The target, a bacterial DJ-1/PfpI domain-containing protein, poses a problem of mixed chemistry. Its site intersperses hydrophobic side chains with acids, amides and exposed backbone, so a nanobody must cover the greasy patches without stranding the polar groups beside them. Every structure and binding outcome here comes from computation, with no experimental measurement behind it.

Target sequence: MQRLAEKNVLIVIPKDYYMENEFDPVFEAMNSEGANVLVASGKLKEAVGMKTGRTNPDVLIVDAIEGITGDSYVSAAKGVRQVKGVFHGVIVIGGNGARSYLWKDELLRLLLNDRHRSGMVVAAIGSAVPCLGKADLIQSLEVTTEPGNKKAIKEIEDAKAVVVNDPITSHNRIFTVQNANAIESFLNPFIEEVAKTSLK

Starting nanobody: DVQLVESGGGVVQPGGSLRLSCVASGYTIRDNPVGWYRQAPGKEREKVAHITRSGRTFYADSAKGRFTISRDESKNTVYLQMNSLRPEDTAAYYCRAFDALTLEKYWGQGTLVTVSS

Computed backbone of the complex, before any changes:
């Protein structure tokens, strides 16, 4: 049974140095559940993975904001476009590129905030977890990230969240995932939350 | 307006092969993901295979190793090569386009595949 039939899931990768062992199992699982899967990044170029992986995004992050139509919509600050569809789940992939390219991405902050405020599900894995802090989504929450990633831990604490040593955390449709080893534990609860969302 | 036209279905014995084609018009397969779905009698429609804009592929467990999705951008056509067919592959097969920017979905009319001895 494909639990995410008719659901749209966005997987966000940094433009380079995405973590393959985070991306690959997530991509496979979302497709296996029948979701409409798109990959987004800050650049429409082939992304180099942490090791040997290569993948090309389908859309820019800016094009994914508010389910923007075929016109290139550069800034969500204009905020008036009619939405033809929505993303019901957003998963941000870690890797060294997450710190370099995603933590400072203001459009990703807007996307994450908008999707969560609209009742949808957001998740970040490993070194991507600070992106949720930048979007003001984790204040006062217990969250997880890569153990020993001092810079990610500092960013999370600066966002007024508490770092815990759990494989995953889940609160109010916000998931954080410690690393690739925790992905199996993350998938089913995430899929169940996305399956509950409105199709609008 | 977007149109998807499937062809290549038919009746085949177990172990046989078929190649399905999906010709798109009003939609550029080079720029957007395309997939194959199937619906067996009394079952819900399920994703069988998918090819992203970049050429990354996905196959359902029931199809892995036997089916290959591919595209010919010059003909604006997506293919599903189905080998080692089994009776449980009997279904209507649909090409589905998914506009990456608008999130709109477009379906073809379907082509019937029957695998029987």
């Amino acid at each position: 049974m494909q639990r995410l039939a008719e659901k749209n899931v966005l997987i966000v990768i940094p433009k380079d140095y995405y973590m393959e062992n985070e991306f690959d199992p997530v991509f496979e699982a979302m497709n296996s559940e029948g979701a409409n899967v798109l990959v987004a990044s800050g650049k429409l170029k082939e992304a180099v993975g942490m090791k040997t992986g290569r993948t090309n995004p389908d859309v820019l992050i800016v094009d994914a904001i508010e389910g923007i139509t075929g016109d290139s919509y550069v800034s969500a600050a204009k905020g008036v476009r009619q939405v033809k569809g929505v993303f019901h789940g957003v998963i941000v992939i870690g890797g060294n590129g997450a710190r370099s390219y995603l933590w400072k991405d203001e459009l990703l902050r807007l996307l994450l905030n908008d999707r969560h405020r609209s009742g949808m599900v957001v998740a970040a894995i490993g070194s991507a977890v600070p992106c949720l802090g930048k979007a003001d989504l984790i204040q006062s929450l217990e969250v997880t990230t890569e153990p020993g990633n001092k810079k990610a831990i500092k960013e999370i604490e600066d966002a007024k969240a508490v770092v815990v040593n759990d494989p995953i955390t889940s609160h109010n449709r916000i998931f954080t995932v410690q690393n690739a080893n925790a992905i199996e534990s993350f998938l089913n609860p995430f899929i169940e939350e996305v399956a509950k969302t409105s199709l609008k | 307006d977007v149109q998807l036209v499937e062809s290549g279905g038919g009746v085949v014995q177990p172990g046989g092969s078929l190649r399905l084609s999906c010709v798109a018009s009003g939609y550029t397969i080079r720029d957007n993901p395309v997939g194959w779905y199937r619906q067996a009698p009394g079952k819900e429609r399920e994703k069988v295979a998918h090819i992203t804009r970049s050429g990354r592929t996905f196959y359902a467990d029931s199809a892995k190793g036997r089916f290959t999705i591919s595209r010919d951008e010059s003909k604006n056509t997506v293919y599903l090569q189905m080998n080692s067919l089994r009776p449980e592959d009997t279904a209507a097969y649909y090409c589905r386009a998914f506009d990456a920017l608008t999130l709109e979905k477009y379906w073809g009319q379907g082509t019937l595949v029957t695998v029987s001895s």

Numbering runs sequentially along each chain, without an antibody scheme. Initially, the binder's CDR2 lies near target Phe27, while CDR3 covers target Leu38 and the loop from Lys84 to Phe87. Each round mutates the best design so far, called the parent.

## Round 1: K105V

Binder Lys105, in CDR3, forms a salt bridge with target Glu6. With valine there, predicted affinity falls sharply. Val105 only grazes target Asn36, and other CDR3 contacts rearrange. The lost charge pair probably contributes, at least in this parent.

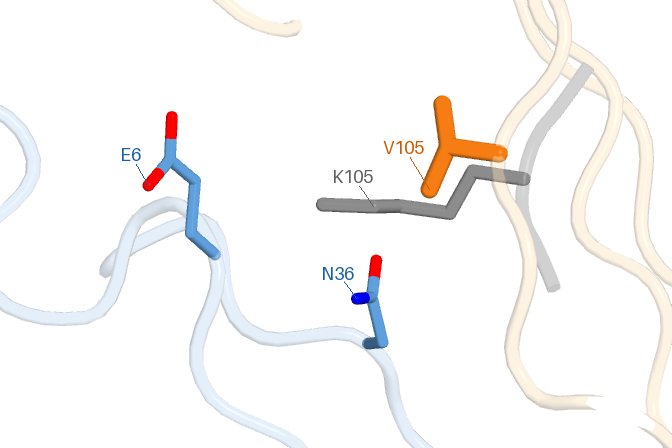
K105V near target Glu6 and Asn36, with the old side chain gray, the new one orange and target residues blue. Throughout, dashed lines are the polar contacts of just the one model drawn; some don't hold up in repeat predictions, and the text doesn't count them.

## Round 2: T102V, L103Q

In CDR3, Thr102 brushes target Lys84 and Gly85, while Leu103 rests against target Gly85, Val86 and Phe87. Predicted binding is reduced. Val102 finds no stable partner, and Gln103 only skims target Val86. An amide may suit this hydrophobic patch poorly, though the mutations cannot be separated.

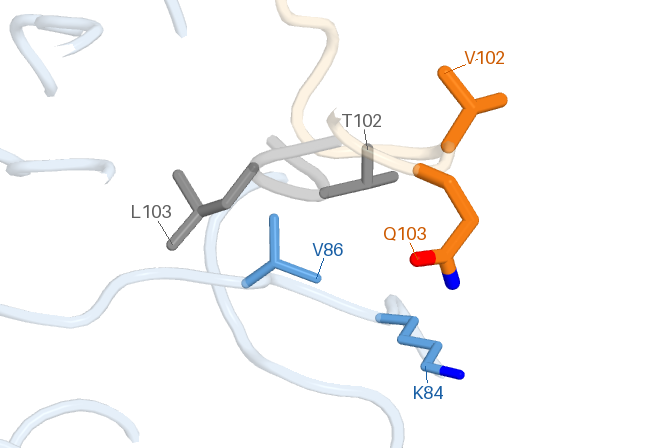
L103Q and T102V with target Lys84 and Val86, the old binder overlaid on the new pose.

## Round 3: R56T

Arg56, in CDR2, lies against target Phe23 and Phe27, pairs with Asp24, and hydrogen-bonds to Thr55 and the Arg54 backbone. Threonine is predicted to weaken binding greatly, and no reliable pose emerges. It presumably lacks the reach and charge to serve both aromatic and acidic neighbors.

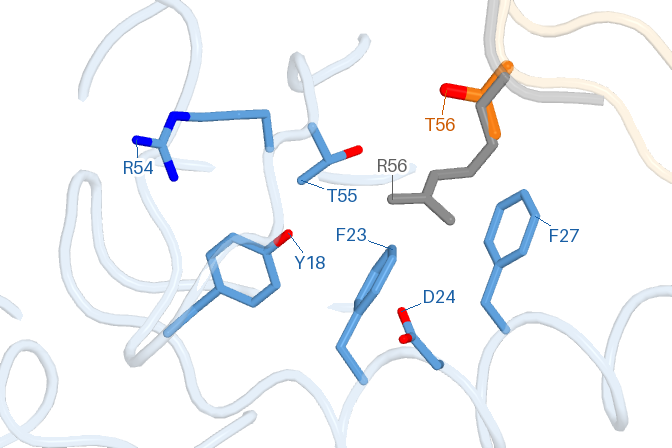
R56T among target Phe23, Asp24, Phe27, Arg54 and Thr55.

## Round 4: S54P, L103P

Ser54, in CDR2, touches target Asn56, and binder Leu103 covers target Gly85 to Phe87. The two prolines are predicted to be harmful. The pose shifts: Pro54 retains its contact, but Pro103 meets target Lys84 instead. Lost hydrophobic cover or constrained loops could be responsible.

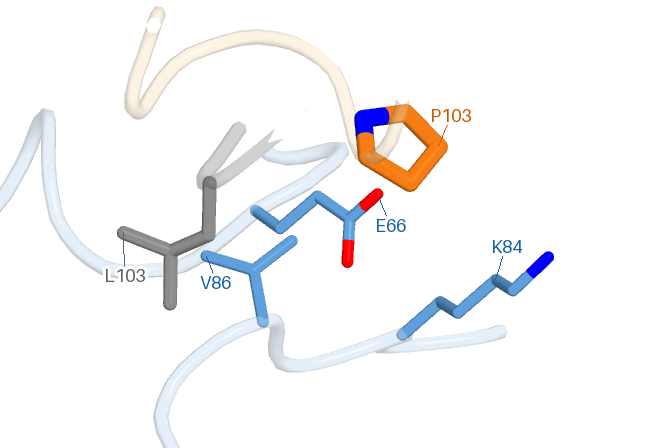
L103P with target Glu66, Lys84 and Val86, the old binder overlaid on the new pose.

## Round 5: P33V, F58N, T102W, E104D

CDR1's Pro33 contacts target Leu38, and CDR2's Phe58 lies along target Glu28, Asn31 and Ser32. In CDR3, Thr102 brushes target Lys84 and Gly85, and Glu104 leans on that lysine. Predicted affinity falls steeply. With no trustworthy pose, the contacts cannot identify a culprit.

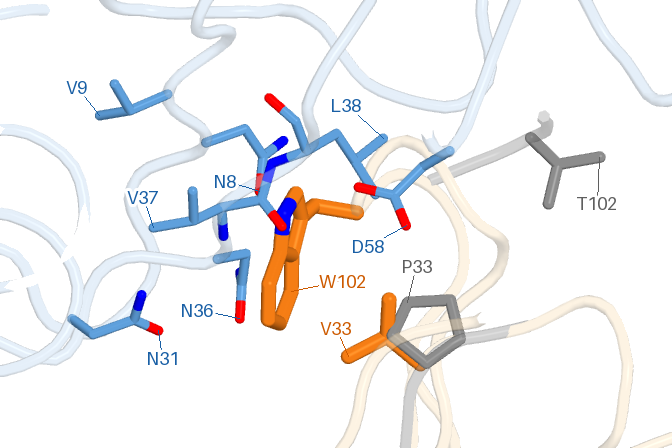
T102W and P33V near target Asn8, Asn36, Leu38 and Asp58, the variant overlaid on the earlier pose.

## Round 6: L103F

This mutation alone replaces the leucine facing target Gly85, Val86 and Phe87. Predicted binding is reduced. Phe103 spreads across target Leu38, Asp63, Ala64, Val86 and Phe87, while binder Ala100 loses Leu38. The rigid ring may displace its neighbors, offsetting its broader reach.

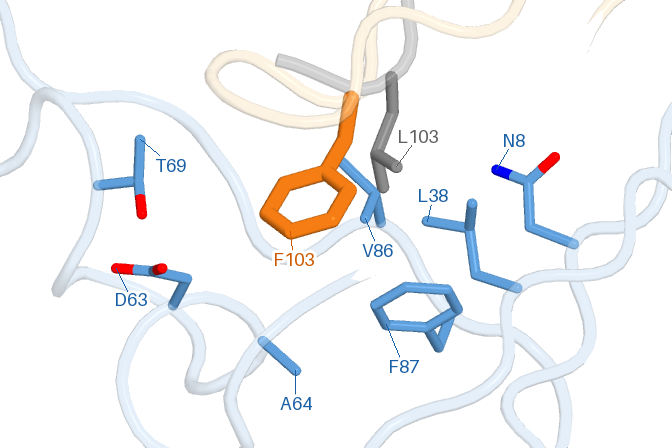
L103F among target Leu38, Asp63, Ala64, Val86 and Phe87.

## Round 7: R53Q, A100V, L101M, L103V

CDR2's Arg53 lightly touches target Leu44, Pro57 and Asp58. In CDR3, Ala100 meets target Leu38, Leu101 meets target Asp63, and Leu103 covers target Gly85 to Phe87. The combination is predicted to be very harmful. No dependable pose forms, leaving each mutation's effect unresolved.

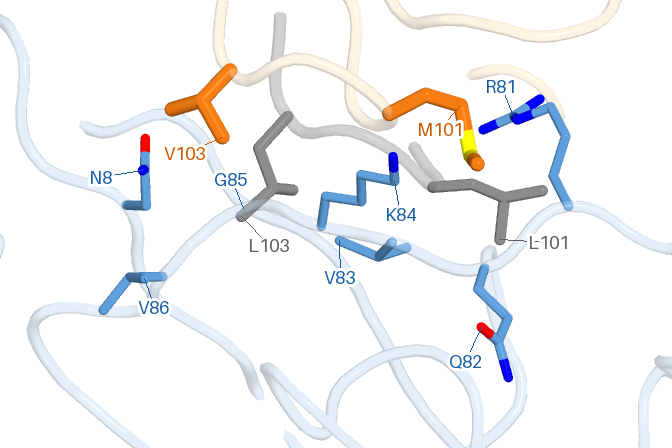
L103V and L101M beside target Asn8 and the stretch from Arg81 to Val86.

## Round 8: R53K, R56T

Binder Arg53 skims target Leu44, Pro57 and Asp58, while binder Arg56 spans the aromatic and polar groups around target Asp24. Predicted binding is greatly reduced, without a credible pose. R56T did this alone, so little can be inferred about Lys53.

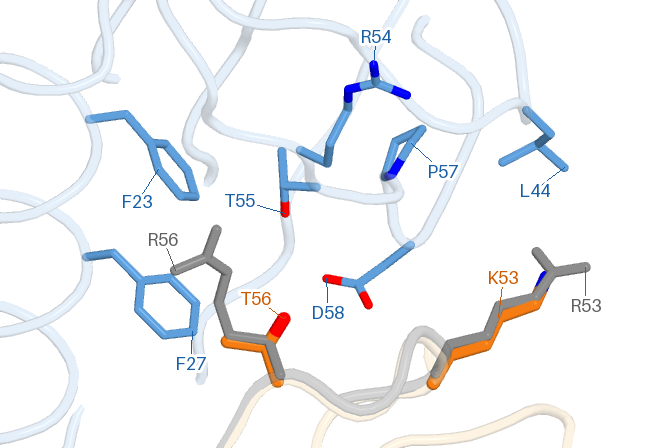
R56T and R53K near target Phe23, Phe27, Leu44, Pro57 and Asp58.

## Round 9: F58L, E104W

Binder Phe58 lies on the target helix at Glu28, Asn31 and Ser32, and binder Glu104 touches target Lys84. Predicted affinity falls a long way, and the pose is again uncertain. The helix may favor a flat ring, but round 5 also changed both positions, so either could matter.

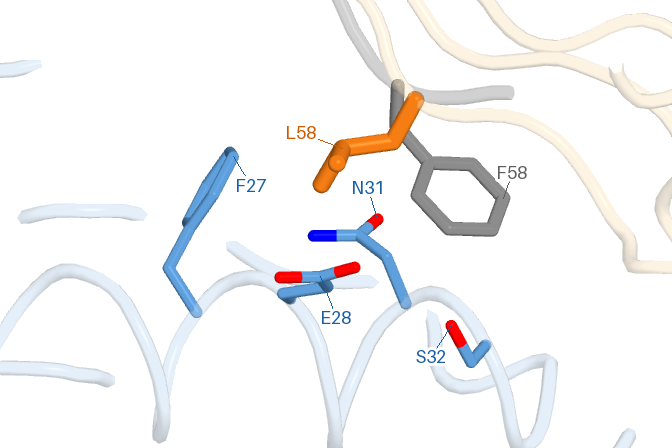
F58L against target Phe27, Glu28, Asn31 and Ser32.

## Round 10: P33I, L103M

Binder Pro33 sits on target Leu38, and binder Leu103 on target Gly85 to Phe87. The pair is predicted to strengthen binding and becomes the parent. Ile33 grazes target Val37, Leu38 and Asp58; Met103 keeps target Gly85 and Phe87 and adds Asn8. A flexible hydrophobic chain may fit well here, though neither mutation is isolated.

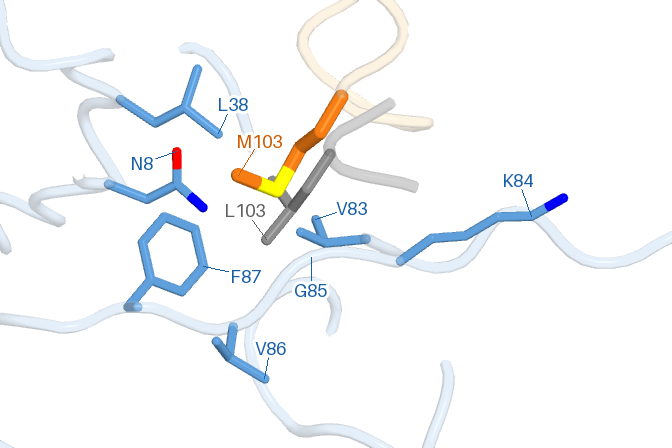
L103M with target Asn8, Leu38, Gly85, Val86 and Phe87.

## Round 11: F98G, L101M

In CDR3, Phe98 covers target Asn36 and Leu38, and Leu101 touches target Asp63. These mutations are predicted to weaken binding severely. Met101 spreads onto target Leu38, Val59, Ala64 and Phe87, but Gly98 has no lasting contact. The pose shifts, binder Arg56 loses its salt bridge, and binder Met103 leaves target Asn8 and Phe87. Glycine may deprive the loop of support.

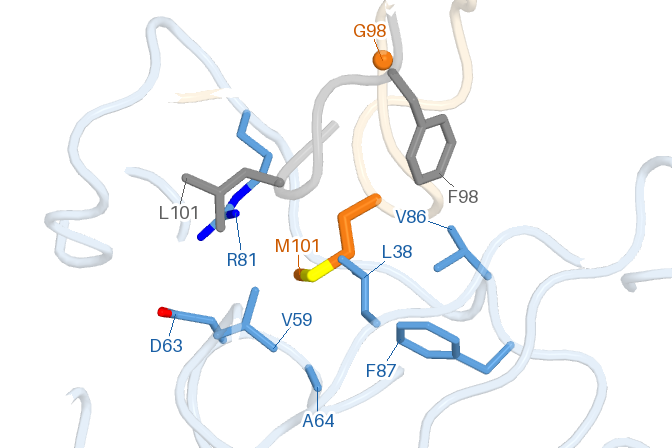
L101M and F98G near target Leu38, Val59, Asp63 and Phe87, the old binder overlaid on the new pose.

## Round 12: S54G, F98L

Binder Ser54 contacts target Asn56, while binder Phe98 covers target Asn36 and Leu38. Predicted binding is improved, and both mutations carry forward. Gly54 brushes target Asn56 and Asp58. Leu98 keeps target Asn36, while binder Met103 picks up Leu38. Leucine may support the loop while freeing space, though Gly54 could also contribute.

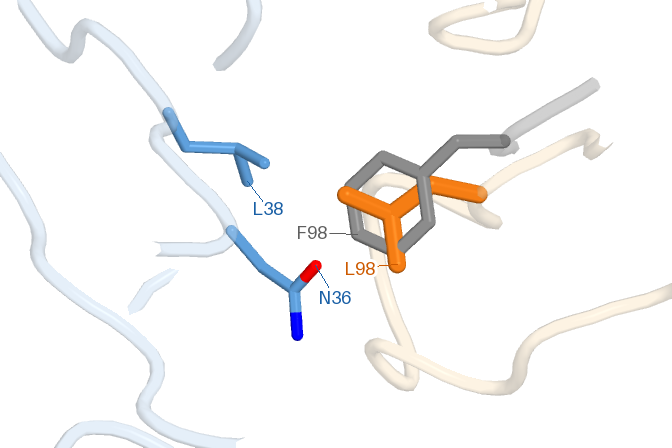
F98L beside target Asn36 and Leu38.

## Round 13: R53N

In this parent, binder Arg53 presses against target Asp58 and forms hydrogen bonds involving both backbones. Predicted binding is essentially unchanged, so arginine stays. Asn53 retains the packing and a hydrogen bond to that aspartate's backbone, suggesting that positive charge is dispensable here.

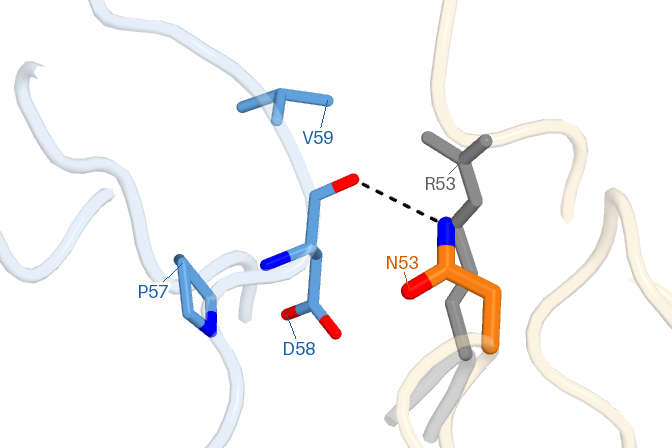
R53N beside target Pro57, Asp58 and Val59.

## Round 14: A100V

Binder Ala100 now makes only glancing contact with target Leu38 and Val59. With valine, predicted affinity rises, giving a new parent. Val100 settles against both residues and target Asp58. Its extra methyl groups probably fill space that alanine leaves open.

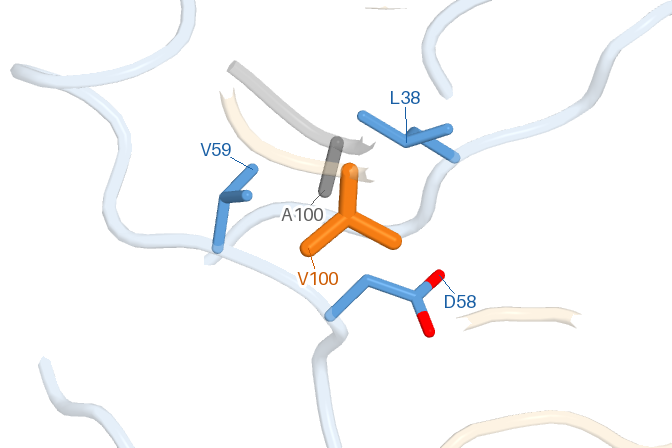
A100V against target Leu38, Asp58 and Val59.

## Round 15: V34I, T52A, M103L, K105V

CDR1's Val34 has no steady partner, and CDR2's Thr52 skims target Phe27 and Asp58. Binder Met103 contacts target Asn8, Leu38 and Phe87, and binder Lys105 pairs with target Glu6. Together the mutations are predicted to be helpful, and all are kept.

Ile34 stays off the target, Ala52 grazes target Asp58, Leu103 adds target Gly85, and Val105 brushes target Asn36. Binder Arg56 gains a salt bridge to target Asp58, packing against Val39 and a hydrogen bond to the Asn56 backbone. The smaller Ala52 may make room for this, perhaps offsetting the Glu6 pairing whose loss seemed costly in round 1. No mutation can be credited individually.

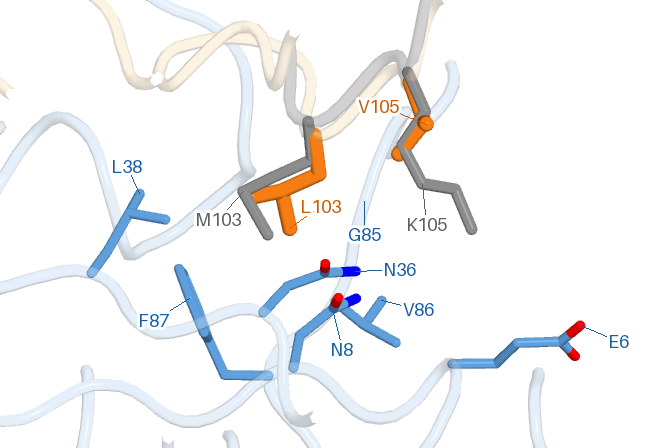
M103L and K105V with target Glu6, Asn8, Asn36, Leu38 and Phe87.

## The resulting design

Round 15 gives the best design overall, with a confidently modelled interface and predicted binding far stronger than at the start. It carries P33I, V34I, T52A, S54G, F98L, A100V and K105V, with position 103 back to leucine.

Final nanobody: DVQLVESGGGVVQPGGSLRLSCVASGYTIRDNIIGWYRQAPGKEREKVAHIARGGRTFYADSAKGRFTISRDESKNTVYLQMNSLRPEDTAAYYCRALDVLTLEVYWGQGTLVTVSS

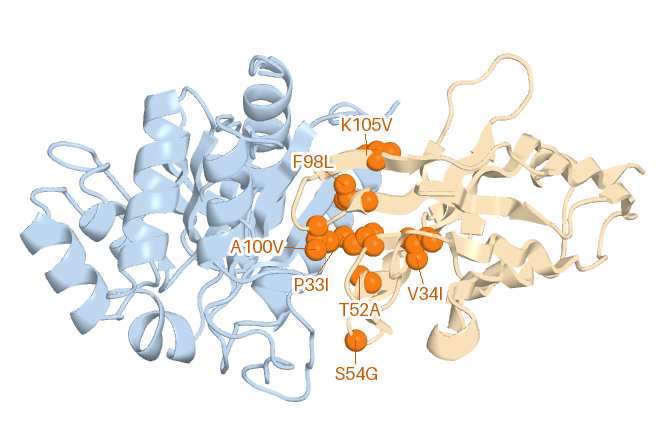
The final complex, with the target pale blue, the binder pale orange and side chains that differ from the start as orange spheres.

## What this target wants

The predictions favor a long, cationic side chain at binder position 56, where arginine reaches target Phe27 and a nearby aspartate. Binder Phe58 on the target helix also appears worth keeping. Around target Asn36, Leu38, Val59 and Phe87, they favor moderate aliphatic residues in CDR3: leucine at 98 and 101, valine at 100, and leucine or methionine at 103.

Binder position 53 accepts arginine or asparagine for hydrogen bonding to target backbone. Binder Lys47, Lys64 and Arg96 provide untested polar contacts with target Asn31, Glu28 and Asn36, respectively.

The predictions disfavor threonine at binder position 56, phenylalanine at 103, and K105V alone in the starting design. Glycine at 98 and glutamine or proline at 103 are also suspect, though tried only in combinations.